Substitutions in a minibinder against a mitochondrial methylase

The target is mitochondrial 2-methoxy-6-polyprenyl-1,4-benzoquinol methylase.

Target sequence: MLLKNLRPANDYDRFATETLEPWDLLFISRIRQLARGMTPGVIADIGTATGVVPVRLATDPAMRGWRYVGIDLDPAMLDEGRPRIHELDLDDTIEMRVGDALALPFDDGTLTMAVGRATLHHLPDKALSLTEMYRVLEPGGIALVHDMRRDAPQHLLDRFTEMRAAADYPPTHVEEKITLDEAHALVAEAGLAEVASIYSPSAGLGALGFEILLKKPALA

Starting binder sequence: SFIEEIKATPDDPEAVKKLLIRIIEALEKQGNDKLAGWVEFLKEQLDDTNIDNIKYVVQQLLQ

All structures and outcomes are computed rather than measured, with each effect judged by comparing predicted interfaces.

1. The binder changes from F to Y at position 2, in helix 1, and from L to I at position 27, in helix 2. The starting design, which serves as the parent, has no reliable placement on the target, so neither old residue has known partners. The pair is predicted to be deleterious. The variant cannot be placed reliably either, and contacts offer no explanation.

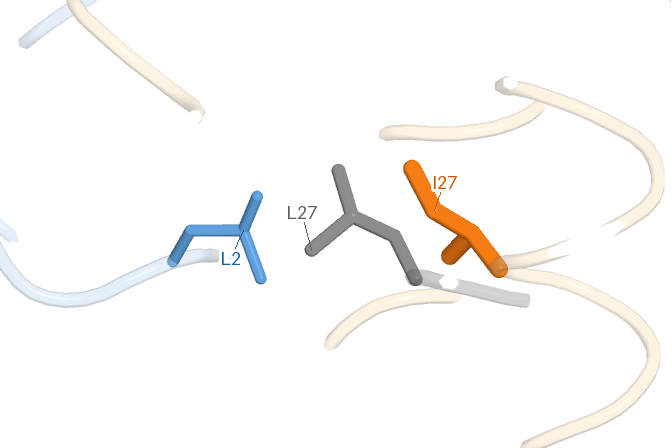
Binder L to I at position 27 with target L2, showing the old side chain in gray, the new in orange and the target residue in blue. Dashes in these pictures mark polar contacts in a single prediction; the description keeps to bonds found in a majority of the models.

2. Helix 4 receives Y to V at position 56 and V to L at position 57, where the parent's contacts are undefined. The modelled interaction gets weaker. An aromatic ring is removed and its neighbor enlarged, but with the placement still uncertain, neither change can be tied to the loss.

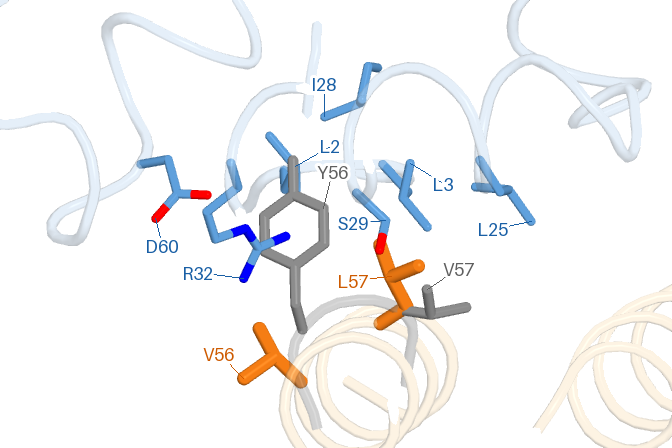
Y to V at position 56 and V to L at position 57, with target L25, I28, S29, R32 and D60.

3. This trial combines D to R at position 33, L to K at position 35 and W to A at position 38, in helix 3, with N to S at position 53, in helix 4. None of the old residues has established partners. The set is predicted to be neutral, and the parent stays. Added positive charge and reduced hydrophobic bulk leave the binding mode unresolved.

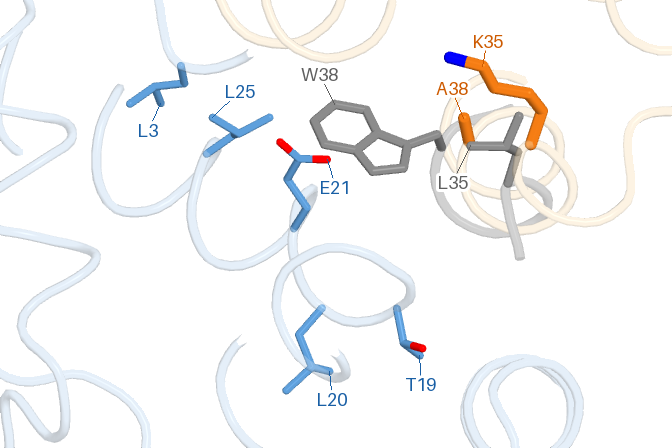
W to A at position 38 and L to K at position 35, with target L3, T19, L20, E21 and L25.

4. Two acids enter at sites with unknown contacts: K to E at position 34, in helix 3, and L to D at position 61, in helix 4. The variant is expected to be a weaker binder. It has no dependable orientation to show whether the added negative charge is responsible.

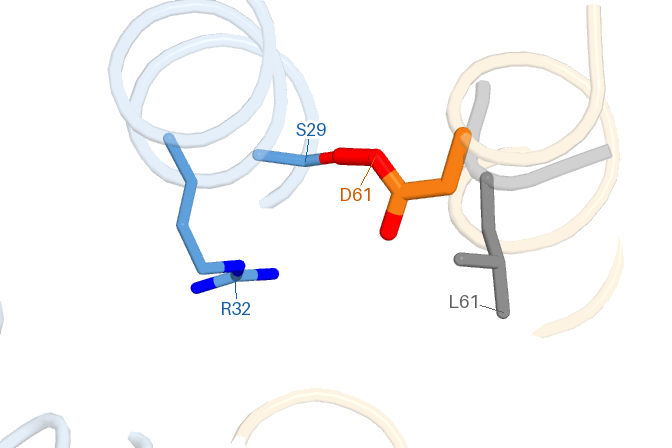
L to D at position 61, with target S29 and R32 and the old binder overlaid on the new pose.

5. W to A at position 38 returns, now with Q to K at position 63, the binder's C terminus. Neither old residue has assignable contacts. This pairing is predicted to be harmful. The pose remains uncertain, and since the same alanine appears in the neutral set of trial 3, it cannot be blamed alone.

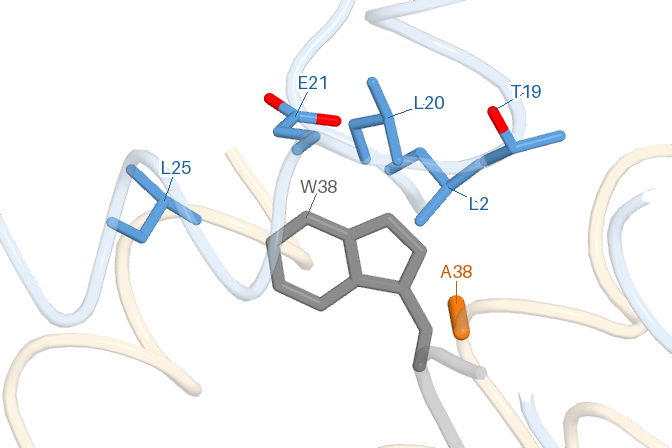
W to A at position 38, with target L2, T19, L20, E21 and L25.

6. Helix 3 takes K to F at position 34 and E to I at position 44, replacing charged residues whose partners are undetermined. A weaker modelled interaction results. The extra hydrophobic surface does not settle the binder on a site, and the cause of the loss is unclear.

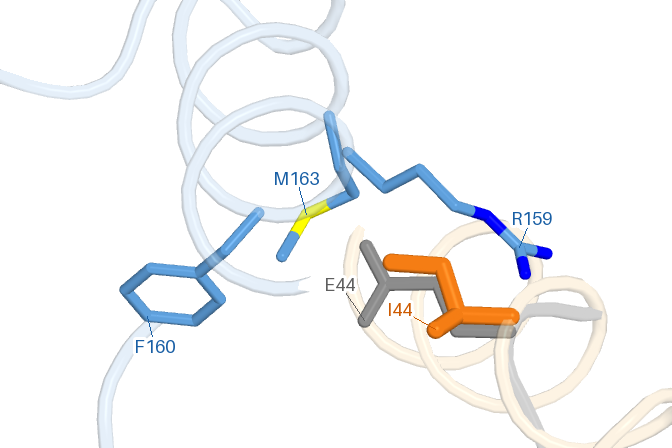
E to I at position 44, with target R159, F160 and M163 and the old binder overlaid on the new pose.

7. D to G at position 48, in the loop between helices 3 and 4, accompanies N to A at position 53. Again the old contacts are unknown. The pair is predicted to be beneficial, and this design becomes the parent. The binder can now be placed, although its G48 has no consistent partner and its A53 only grazes target S29. The benefit may be indirect, since glycine accommodates tight turns and alanine favors helices.

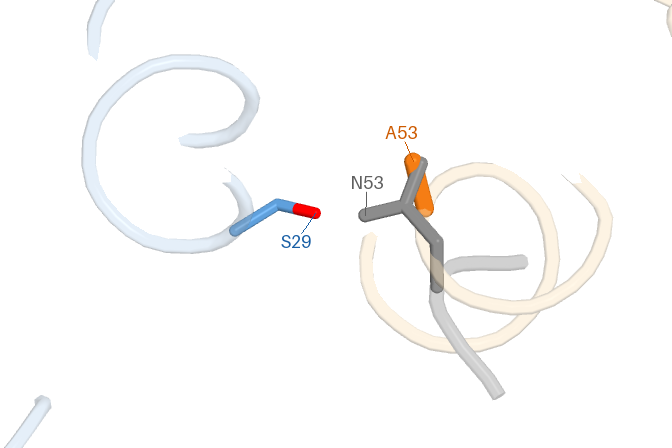
N to A at position 53, with target S29.

8. Helix 3 receives D to K at position 33 and G to I at position 37. In the parent, D33 makes no lasting contact and G37 only brushes target M163. The modelled interaction gets much stronger, and both substitutions are kept. Binder K33 rests against target A166, while binder I37 meets target P22, W23, F160 and M163. Binder K34, A36 and E44 also gain packing against target A167, M163 and L205, respectively. Isoleucine probably fills a hydrophobic space that glycine leaves empty, though its contribution cannot be separated from the lysine's.

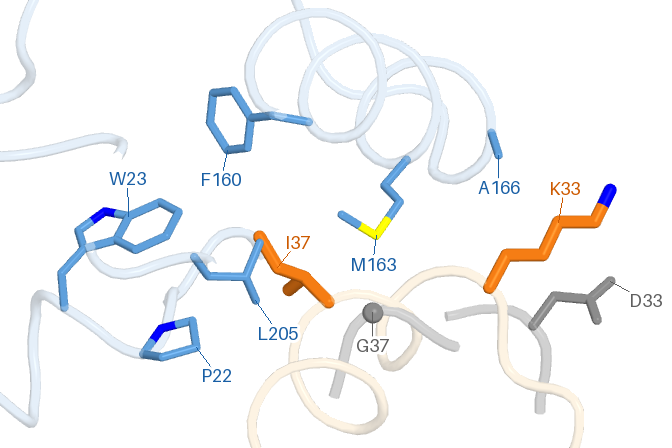
G to I at position 37 and D to K at position 33, with target P22, W23, F160, M163 and A166.

9. The substitutions are K to A at position 33 and F to V at position 41, in helix 3, plus D to Q at position 52 and A to N at position 53, in helix 4. Binder K33 touches target A166, and binder F41 touches target P22 and L26. Binder D52 forms salt bridges with target R32 and R36, and binder A53 grazes target S29. The variant is expected to be a much weaker binder. Its A33 still packs and its N53 hydrogen bonds to target S29, but its V41 loses target P22 and its Q52 hardly reaches the arginines. Lost charge pairing and hydrophobic bulk plausibly outweigh the new bond.

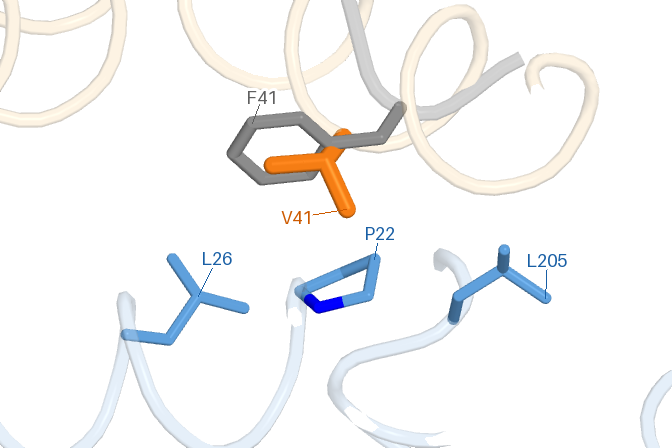
F to V at position 41, with target P22, L26 and L205.

10. Helix 4 takes V to Y at position 57 and Q to L at position 60. Binder V57 lies against target L25 and L26, while binder Q60 touches target L25 and makes a backbone hydrogen bond to target N5. The pair is predicted to be strongly deleterious. Both new residues retain target L25, but the tyrosine exchanges target L26 for S29. The bond to target N5 disappears, as does a backbone hydrogen bond between binder Q63 and target K4. Tyrosine may be too bulky here, disturbing the binder's C-terminal contacts.

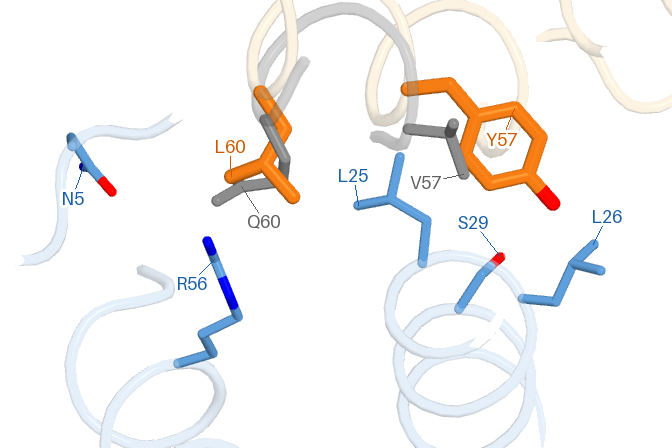
Q to L at position 60 and V to Y at position 57, with target N5, L25, L26 and S29.

11. Helix 3 changes from E to Q at position 40 and from Q to M at position 45. Binder E40 forms a salt bridge with target R159 and touches target L205, whereas binder Q45 has no regular partner. The changes are predicted to be helpful and pass into the parent. The pose shifts, with binder Q40 against target M163 and binder M45 against target W23, L26 and L205. Binder I37 trades target P22 and F160 for A166 and A167, and binder W38 gains target Y169. Methionine's hydrophobic packing may more than repay the lost salt bridge.

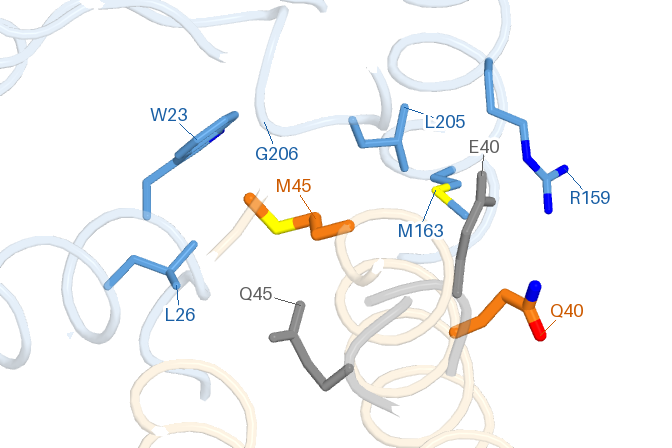
E to Q at position 40 and Q to M at position 45, with target W23, L26, R159, M163 and L205.

12. F to M at position 41 is paired with L to I at position 61. Binder F41 now sits among target P22, W23, F160, M163 and L205, and binder L61 rests on target L25. The modelled interaction gets much weaker. In an altered pose, binder M41 keeps only target P22, and binder I61 merely skims target M1, L2 and L25. Packing loosens on both helices, a likely cause of the loss, but either substitution could set off the movement.

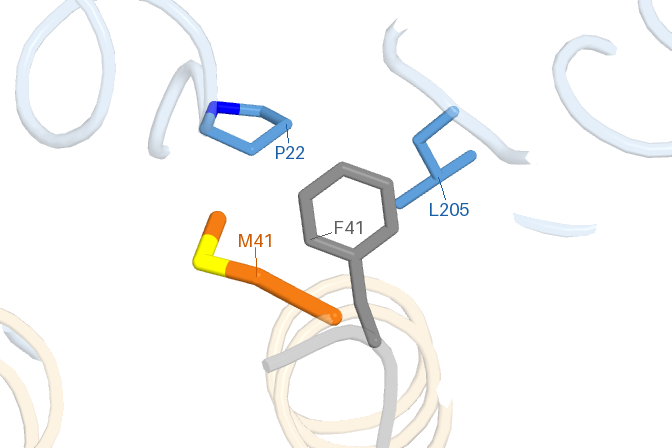
F to M at position 41, with target P22 and L205 and the old binder overlaid on the new pose.

13. This trial makes I to L at position 37, F to Y at position 41, E to Q at position 44 and, in the loop, T to S at position 49. Binder I37 touches target M163, A166 and A167, beside the hydrophobic cluster holding binder F41. Binder E44 pairs with target R159 and contacts target L205, while binder T49 brushes target L26 and G206. A much weaker binder is expected. As the pose moves, binder L37 meets target P22 and M163, binder Y41 loses target F160 and M163, and binder S49 has no stable partner. Binder Q44 hydrogen bonds to the backbone of target L205 and G206 but lacks the salt bridge. That loss and a hydroxyl in nonpolar surroundings may both contribute.

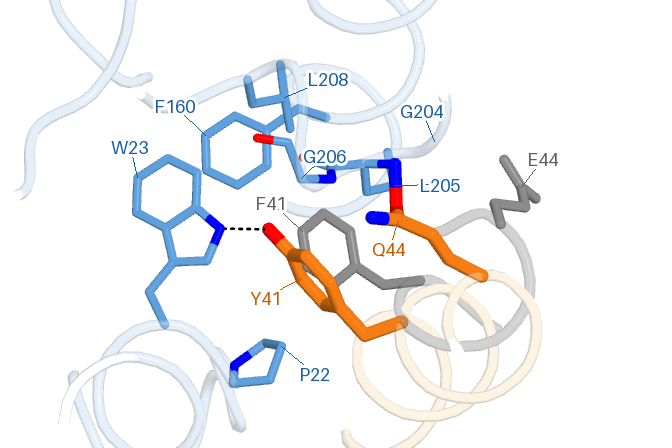
F to Y at position 41 and E to Q at position 44, with target P22, W23, F160, L205 and G206.

14. The binder receives L to E at position 42, N to D at position 50, Y to T at position 56 and L to K at position 61. Its L42, in helix 3, touches target L26, its loop residue N50 grazes target Q33, and its L61 touches target L25. Its Y56 lies across target I28, S29 and R32 and hydrogen bonds to target D60. The set is predicted to be very harmful. Binder K61 gains a salt bridge with target E21 and a hydrogen bond to target N5, and binder D50 still grazes target Q33. However, binder T56 scarcely reaches the target, and binder E42 puts a charge against target L26. Losing the tyrosine and mismatching the leucine probably dominate.

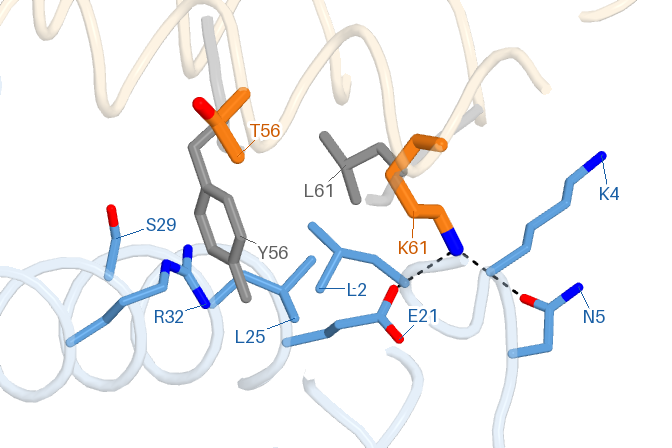
Y to T at position 56 and L to K at position 61, with target N5, E21, L25, S29 and R32.

15. D to N at position 47, in the loop, joins A to G at position 53, Y to I at position 56 and V to E at position 57. Binder D47 lightly touches target A203, and binder A53 brushes target S29 and Q33. Binder Y56 engages target I28, S29, R32 and D60, while binder V57 covers target L25 and L26. The modelled interaction becomes far weaker. The binder shifts, leaving its N47 and G53 with little or no contact and its I56 against only target D60. Its E57 forms a salt bridge with target R56 but remains against target L25. That bridge seemingly cannot offset the missing ring, and glycine may also destabilize helix 4.

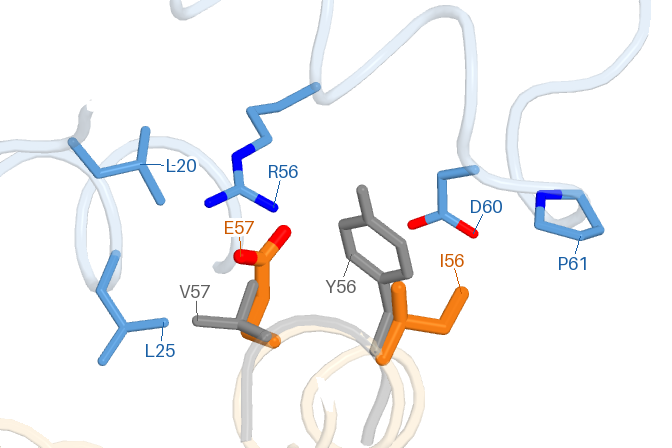
V to E at position 57 and Y to I at position 56, with target L25, R56 and D60 and the old binder overlaid on the new pose.

16. The substitutions are W to S at position 38, F to M at position 41 and K to L at position 43, in helix 3, with V to A at position 57. Binder W38 touches target P22, F160 and Y169, and binder F41 fills the hydrophobic cluster. Binder K43 has no consistent partner, and binder V57 meets target L25 and L26. The variant is expected to be a stronger binder and becomes the parent. In a shifted pose, binder S38 keeps target P22, binder A57 keeps target L25, and binder L43 remains unengaged. Binder L42 gains target P22, and binder L61 gains target E21. Unlike in trial 12, binder M41 retains all of phenylalanine's partners. Smaller residues at positions 38 and 57, or the retained L61, may let the methionine seat fully.

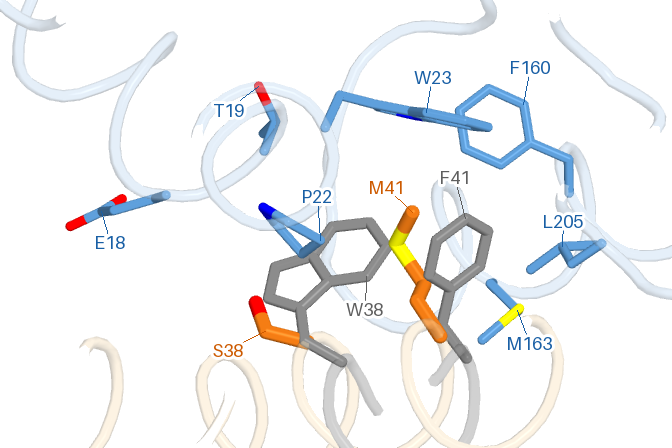
F to M at position 41 and W to S at position 38, with target P22, W23, F160, M163 and L205.

The design from trial 16 is the best overall, carrying the substitutions of trials 7, 8, 11 and 16. Its interface is confidently modelled, and it is expected to be a much stronger binder than the starting design.

Final binder sequence: SFIEEIKATPDDPEAVKKLLIRIIEALEKQGNKKLAISVQMLLEMLDGTNIDAIKYAVQQLLQ

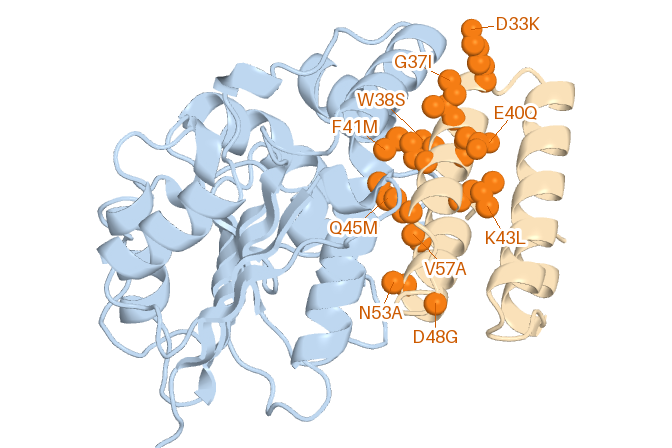
The whole final complex, with the target in pale blue, the binder in pale orange and side chains that differ from the start as orange spheres.

The predictions favor a binder whose helix 3 presents a hydrophobic face, here I37, M41, L42 and M45, to target P22, W23, L26, F160, M163, A166, A167 and L205. Position 41 accepts phenylalanine or, in a suitable context, methionine. Charged residues border this face: binder K33 hydrogen bonds to the backbone of target A166, binder K34 pairs with target E18, and binder E44 pairs with target R159. On helix 4, the predictions favor tyrosine at position 56 to span target I28, S29, R32 and D60, a small nonpolar residue at position 57, and Q60 and L61 against target L25. Binder L62 and Q63 add backbone hydrogen bonds to target K4.

The predictions disfavor designs with valine or tyrosine at position 41, an uncharged position 44 or 52, a smaller residue at position 56, extra bulk at position 57, or acids facing target L25 and L26. Because the substitutions are tested in groups, each of these preferences is an inference. The recurring pattern is that new polar contacts do not rescue the modelled interaction when hydrophobic packing is lost.